The binder covered a mixed surface of strands and loops on a cyanophage baseplate Pam3 plug gp18 domain-containing protein from Azospirillum baldaniorum. The patch ran from the target's N-terminal segment across neighbouring strands toward the C-terminus, offering exposed backbone, hydrophobic side chains and a pair of glutamates.

Target sequence: MAEFEIPTIPAAQRMTITLGGTIYQLAIDWNGAASCWVLDITDQGGLGLVQGVPLVTGVNLLEQVGYLLIGGARAEILVQSDNNPDLVPSYETLGSTGHLYFTTP

Starting antibody Fv: VH: EVQLVESGGGLVQPGGSLRLSCATSGYISNRYSFHWMRQAPGKGLEWVAGIYGRSGKTSYADSVKGRFTISVDKSKNTLYLQMNSLRAEDTAVYYCARYVRILFDDTIELTAVWGQGTLVTVSS VL: DIQMTQSPSSLSASVGDRVTITCRASQDVINLLNWYQQKPGKAPKLLIYYTDKLQSGVPSRFSGSGSGTDYTLTISSLQPEDFATYYCQQDFYDPWTFGAGTKVEIK

Folding the sequences together gives this model.
Amino acid sequence: MAEFEIPTIPAAQRMTITLGGTIYQLAIDWNGAASCWVLDITDQGGLGLVQGVPLVTGVNLLEQVGYLLIGGARAEILVQSDNNPDLVPSYETLGSTGHLYFTTP
Amino acid sequence: EVQLVESGGGLVQPGGSLRLSCATSGYISNRYSFHWMRQAPGKGLEWVAGIYGRSGKTSYADSVKGRFTISVDKSKNTLYLQMNSLRAEDTAVYYCARYVRILFDDTIELTAVWGQGTLVTVSS
Amino acid sequence: DIQMTQSPSSLSASVGDRVTITCRASQDVINLLNWYQQKPGKAPKLLIYYTDKLQSGVPSRFSGSGSGTDYTLTISSLQPEDFATYYCQQDFYDPWTFGAGTKVEIK
């Protein structure tokens, strides 16, 4: 089992990652109205796989999309803050104390 | 640079108990996993146990399940291995290690830091 | 558990030789395969991770390759400081498993 950090910054950002041999695009943006960071995931063809999912703690952000399999098991994306894993990252804390994690089975 | 220092090794009789400590110079956070590996005299490396920072999950080699317990005390920046019901085959140098993995730009970056080891001898 | 079959168990070589060490996993480890160097009385040192990524400070004469179940460590021109024991290790499945090691000795 491997637990990975996906590095983030406290700004709008785009990144390309490989999940289970498939290339995905991640976008993280601040939703000022909701006062939270949000995640979008699209495939290479531009299909929106996950849209507008808040970067909140305590849940698997991929729960509603069970198709990301590595070694036959579902991968997870989770958010935690240093010193208090349940603390949702603020605008300023994403990438410093607030972290995005990817876990293989 | 983070350093890991093992302590608590020594001579113990079969059936006895021993607790190993691994002091870290860096803070313990959920981004890390911590592991114990061992090497019997003249033998190869064997993974013993791991604790994963994000999940808090622990995992053990079959040879030690039910006898050994890995744990972390974040306030002391210390990893532990509690070893119970020790056997002669548990005789080894025990290494602690810290791993961190970063996933970015279609690649993986891994950093691993190992301690220098502590000798455990299980003998009558 | 994943068995890691490492070969050869030992080899003798001269400074300047090209050295190749192989590692076979009993299952696909999706390139989560590491190589370690260990000198007598010292802790293992990570050389290569994720099949072919060199750890910081590792000389470029070390390289890794492979996929699926078959992986290779190559030393392109052996140096005096490279005489050591080398281990492969998979870290995708728990338990983590190591190869039995390859001792590289001076001829």

All structures and outcomes here were a model's predictions of the interface, and none came from an experiment. Binder residues are marked HC (heavy chain) or LC (light chain), numbered sequentially along each chain; unmarked residues belong to the target. Each step was compared with the parent, the best design up to that point.

## Step 1: HC R54E and D106E

With HC R54E and D106E, the design ranked about level with the parent. In CDR-H2, HC Arg54 had formed a salt bridge with Glu3 and lain against Leu78, Gln80 and Tyr101; glutamate kept none of this, hydrogen-bonding to the Asn83 backbone instead. In CDR-H3, HC Glu106 rested against Thr16, and HC Asp105 took over bonding to that residue's backbone, perhaps in compensation.

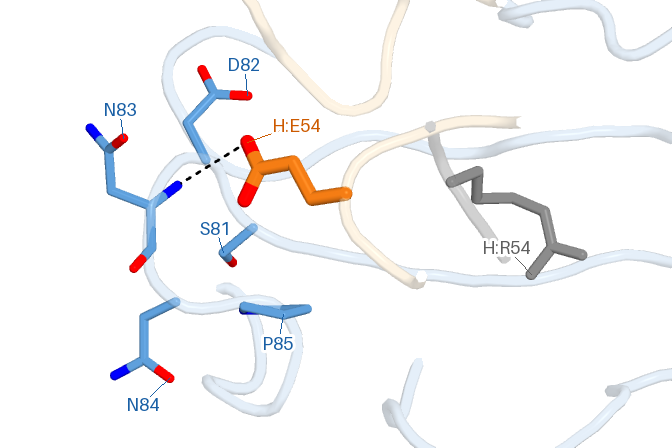
HC R54E near target Asp82 and Asn83, with the old binder laid onto the new pose (old side chain gray, new orange, target blue). Here and below, any dashes link polar atoms that lie close in one sampled model; only those that persist from model to model count as bonds in the text.

## Step 2: HC Y52W and D105M

HC Y52W with D105M left the ranking essentially unchanged. HC Trp52 still covered Met1 and Glu3 but lost the tyrosine's hydrogen bond to the Met1 backbone. HC Met105, like the aspartate before it, only grazed the target.

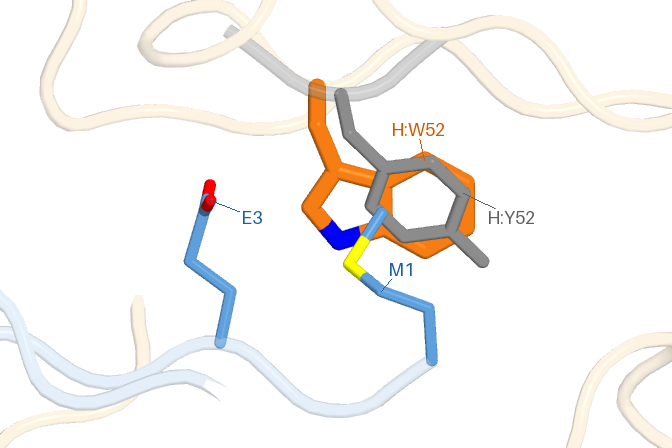
HC Y52W beside target Met1 and Glu3.

## Step 3: HC S55H

HC S55H ranked alongside the parent. The serine had hydrogen-bonded to Glu3 through both backbone and side chain, whereas histidine merely brushed Gln80. New bonds between HC Asp105 and Thr16 may have offset the loss.

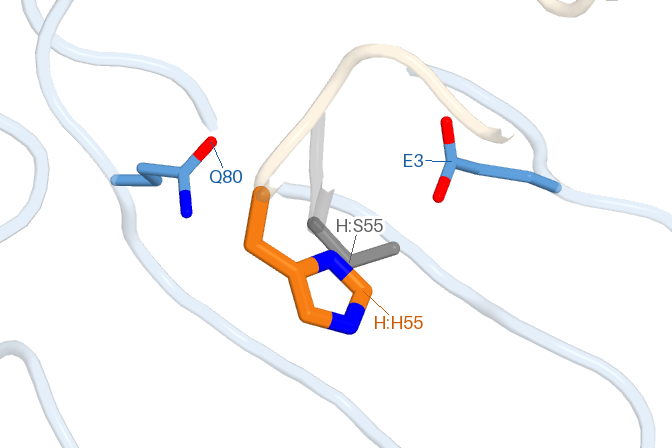
HC S55H near target Glu3 and Gln80, with the old binder laid onto the new pose.

## Step 4: HC R54K

The ranking hardly moved with HC R54K. Lysine preserved the backbone bonds to Glu3 and Gln80 but gave up the salt bridge and the bond to Thr103, again suggesting that both were dispensable.

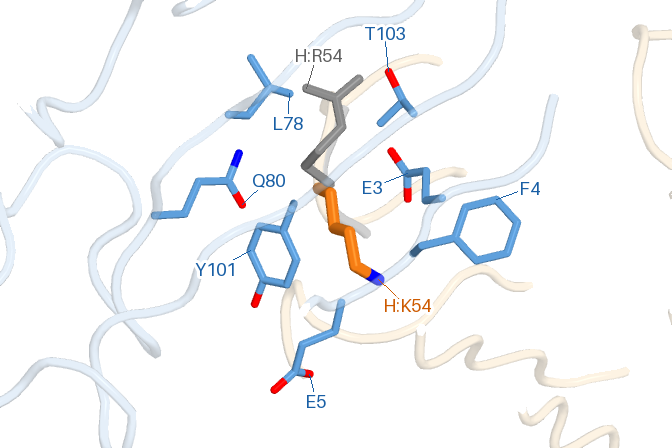
HC R54K among target Glu3, Gln80, Tyr101 and Thr103.

## Step 5: HC I102F

HC I102F ranked higher and became the parent. In CDR-H3, isoleucine had touched only Pro7, while phenylalanine spanned Pro7 and Glu5. An aromatic face suits both a proline ring and the aliphatic stem of glutamate, which plausibly explained the gain. HC Asp105 also engaged Met15 and the Thr16 backbone, and LC Ile30 met Gly20.

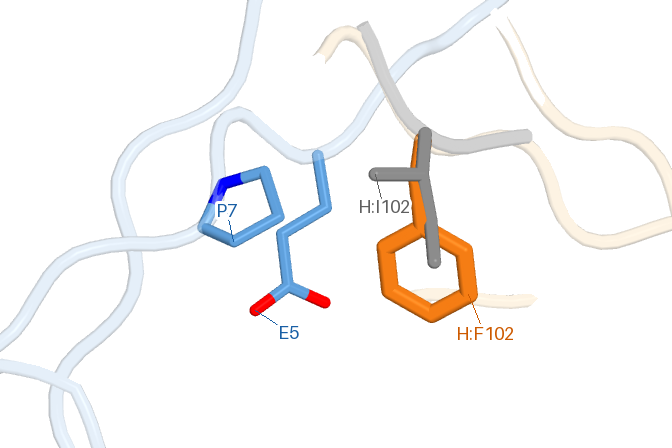
HC I102F beside target Glu5 and Pro7.

## Step 6: LC I30L

LC I30L, in CDR-L1, ranked much like the parent. Isoleucine had sat against Leu19 and Gly20, but leucine made only glancing contact with Ile70 and Gly71. The original packing apparently contributed little.

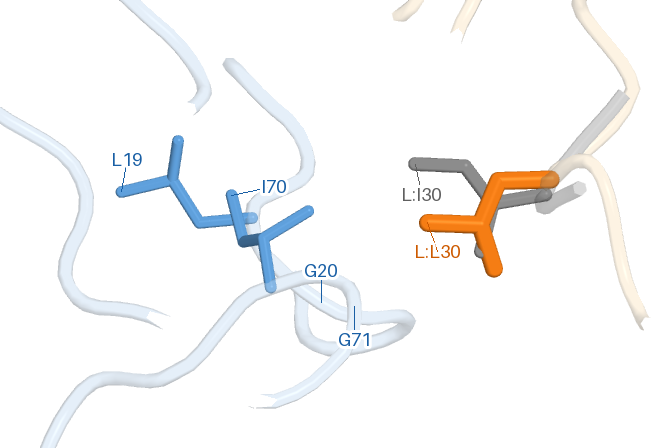
LC I30L near target Leu19, Gly20, Ile70 and Gly71.

## Step 7: LC Y93H

LC Y93H made no appreciable difference to the ranking. Both CDR-L3 rings only skimmed Met1, tyrosine also approaching Gly71 and histidine Pro105, so there was probably little to lose.

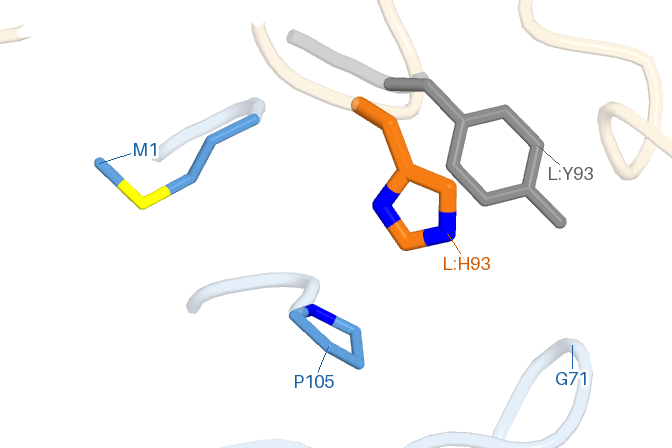
LC Y93H near target Met1, Gly71 and Pro105.

## Step 8: LC D94L

After LC D94L, the design held its rank. The aspartate had leaned on Met1 and hydrogen-bonded to its backbone, a bond that a leucine side chain cannot form. Several CDR-H2 bonds to Glu3 also disappeared, perhaps balanced by new packing on Ala2, Phe4 and His99.

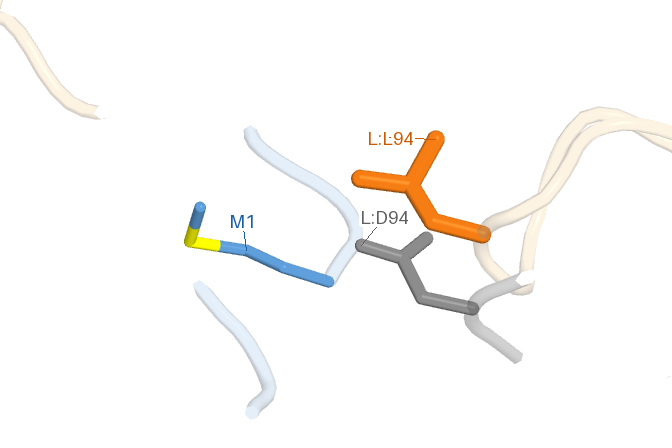
LC D94L beside target Met1.

## Step 9: HC D105K

HC D105K ranked lower. The aspartate's contact with Met15 and its hydrogen bond to the Thr16 backbone gave way to a main-chain bond with Ile17. Lysine cannot accept a hydrogen bond as a carboxylate does, which may have mattered here. Methionine had been tolerated in step 2, but that parent lacked these aspartate contacts.

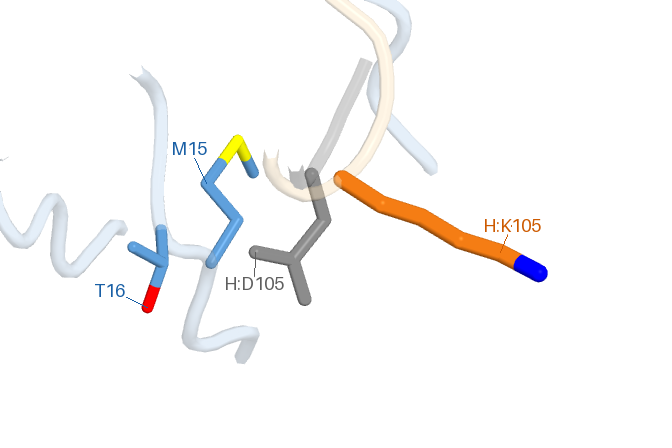
HC D105K beside target Met15 and Thr16.

## Step 10: HC R31G and Y52V

Together, HC R31G and Y52V ranked on a par with the parent. Glycine removed the CDR-H1 salt bridge to Glu5, and valine retained only the packing on Met1. HC Asp106 gained a bond to Thr18 and LC contacts grew, yet the contacts did not fully explain why so much loss was tolerated.

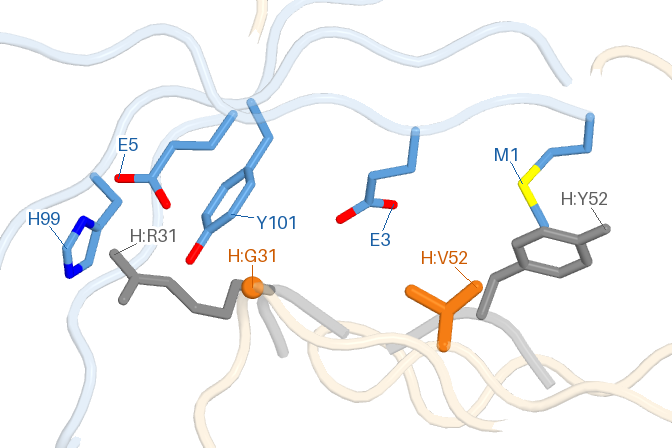
HC Y52V and R31G near target Met1, Glu3, Glu5 and Tyr101.

## Step 11: HC S55G and F104L

HC S55G plus F104L ranked neither higher nor lower. HC Gly55 lost the serine's bonds to Glu3, as histidine had. HC Leu104 covered Pro7 in place of phenylalanine, so this contact did not seem to require a ring.

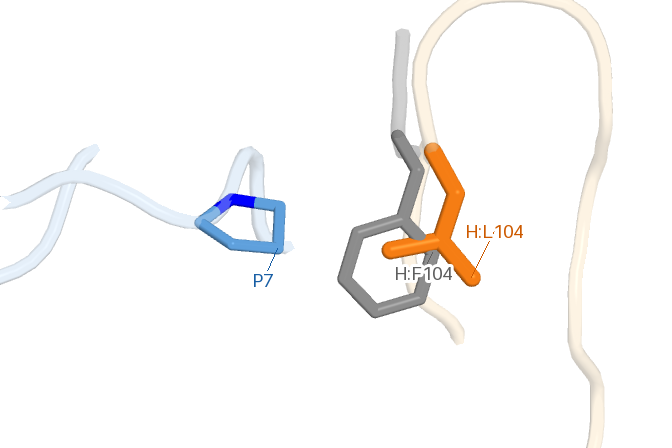
HC F104L beside target Pro7.

## Step 12: HC R54F and D106E

The pairing of HC R54F and D106E ranked higher, and both were carried forward. HC Phe54 kept the backbone bonds to Glu3 and Gln80 and lay against Glu3, Glu5 and Tyr101, a surface that could suit a flat ring. HC Glu106 kept its main-chain bond to Thr16 and added packing there, while LC Trp96 gained a bond to the Met1 backbone. Neither substitution was tested alone.

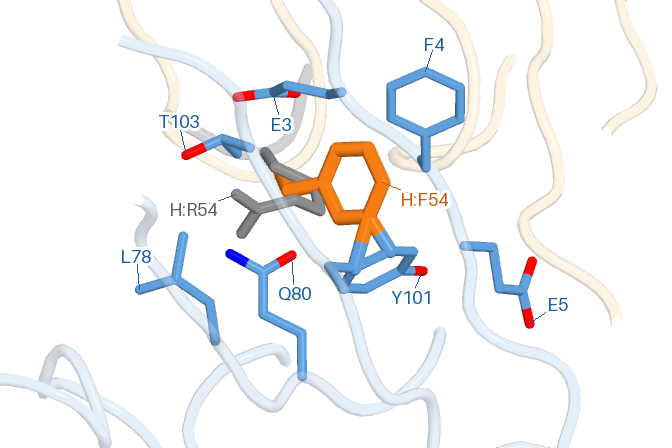
HC R54F among target Glu3, Glu5, Gln80 and Tyr101.

## Step 13: HC F54R and K57R

HC F54R with K57R ranked lower than the new parent. HC Arg54 recovered its salt bridge to Glu3 but lost the ring's contact with Glu5, and the LC Trp96 bond vanished. HC Arg57 touched Met1 just as lysine had. This pointed toward a preference for phenylalanine at HC 54, although the second substitution could have contributed.

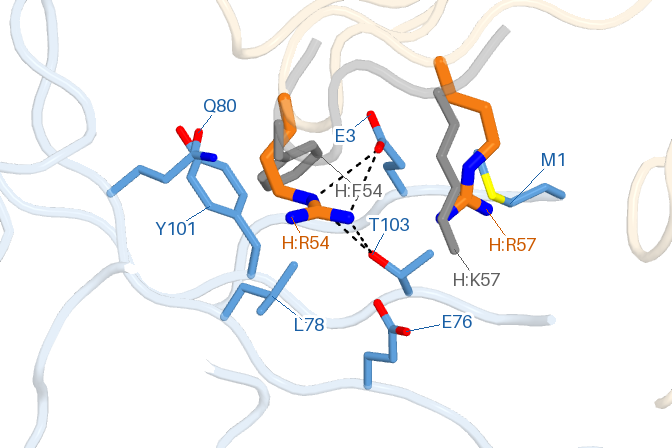
HC F54R and K57R near target Met1, Glu3 and Tyr101.

## Step 14: HC F102W and F104H

No real change in rank followed HC F102W and F104H. HC Trp102 still spanned Glu5 and Pro7, and HC His104 still met Pro7. The different rings seemed to do the same work.

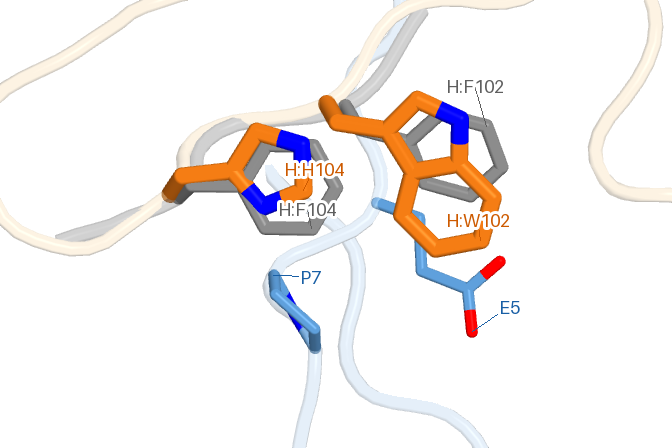
HC F102W and F104H beside target Glu5 and Pro7.

## Step 15: HC S55Y and L103I

HC S55Y combined with L103I ranked far lower. HC Tyr55 lost the bonds to Glu3 and only loosely touched residues around Gln80. HC Ile103 kept its main-chain bond to Glu5 and its contact with Phe4, but exchanged Ile6 and Phe102 for Ile17. HC Asp105 also lost hold of Met15 and Thr16.

Because histidine and glycine at HC 55 had shed the same bonds harmlessly, that loss was an unlikely cause. Isoleucine's branching near the backbone may have fitted the hydrophobic site poorly, or tyrosine may have been too bulky; the step could not separate the two.

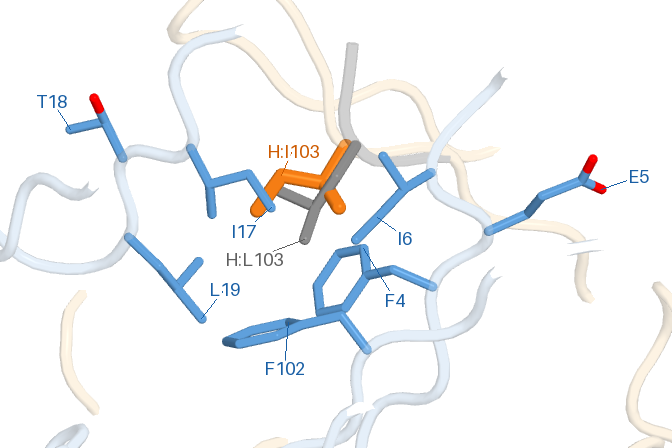
HC L103I among target Phe4, Ile6, Ile17 and Phe102.

## Step 16: LC F92W

LC F92W ranked about the same as the parent. Tryptophan kept the main-chain bond to Met1 and the contacts with Gly71 and Thr104, trading Pro105 for Ala2, Leu19 and Ala73. Wider coverage alone brought no clear benefit.

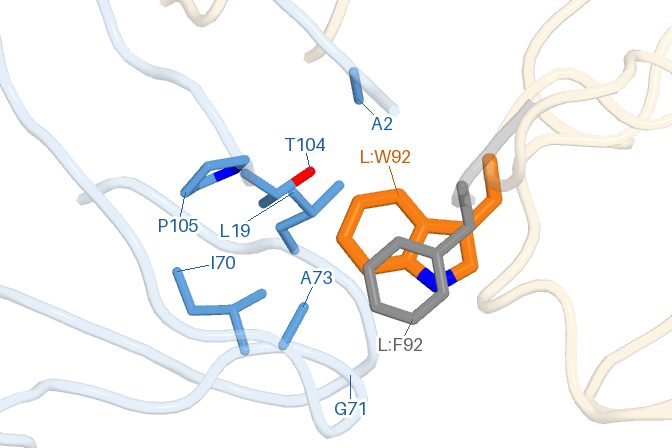
LC F92W among target Ala2, Leu19, Gly71 and Thr104.

## Step 17: LC I30G and F92W

LC I30G together with F92W ranked higher, and both were kept. LC Gly30 gave up the isoleucine's packing on Leu19 and Gly20. LC Trp92 now lay against Gly20, Ile70, Gly71, Phe102, Thr104 and Pro105, its backbone bonding to Thr104 instead of Met1. Since tryptophan alone had not helped, glycine probably made room for the large ring, though glycine was never tested by itself.

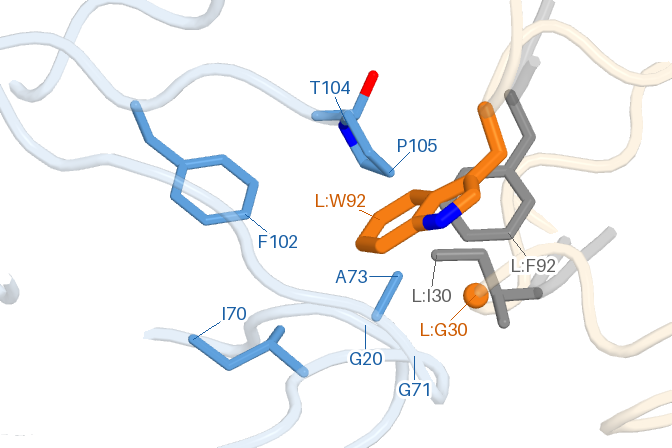
LC F92W and I30G near target Gly20, Ile70, Phe102 and Thr104.

## What the target favored

The best design carried HC R54F, I102F and D106E with LC I30G and F92W. It ranked far higher than the start, and its interface was predicted with confidence.

Final sequence: VH: EVQLVESGGGLVQPGGSLRLSCATSGYISNRYSFHWMRQAPGKGLEWVAGIYGFSGKTSYADSVKGRFTISVDKSKNTLYLQMNSLRAEDTAVYYCARYVRFLFDETIELTAVWGQGTLVTVSS VL: DIQMTQSPSSLSASVGDRVTITCRASQDVGNLLNWYQQKPGKAPKLLIYYTDKLQSGVPSRFSGSGSGTDYTLTISSLQPEDFATYYCQQDWYDPWTFGAGTKVEIK

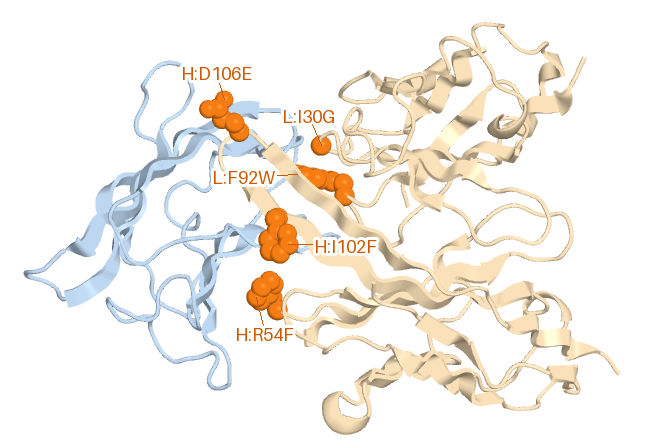
The final complex, with the target pale blue, the binder pale orange and the substituted side chains as orange spheres.

The predictions favored a binder that gripped exposed backbone and covered the adjoining surface with rings. HC Arg101 and HC Leu103 bonded to the Glu5 backbone, the leucine settling among Phe4, Ile6, Ile17 and Phe102, while CDR-L3 held Met1. The preferred side chains were phenylalanine or tryptophan at HC 102 over Glu5 and Pro7, phenylalanine at HC 54 against Tyr101, and aspartate at HC 105 by Thr16, with glutamate following it. Tryptophan at LC 92 was favored when paired with glycine at LC 30.

Salt bridges to Glu3 and Glu5 appeared optional, and HC 104 accepted varied side chains. The predictions argued against lysine at HC 105, arginines at HC 54 and 57 together, and above all tyrosine at HC 55 combined with isoleucine at HC 103.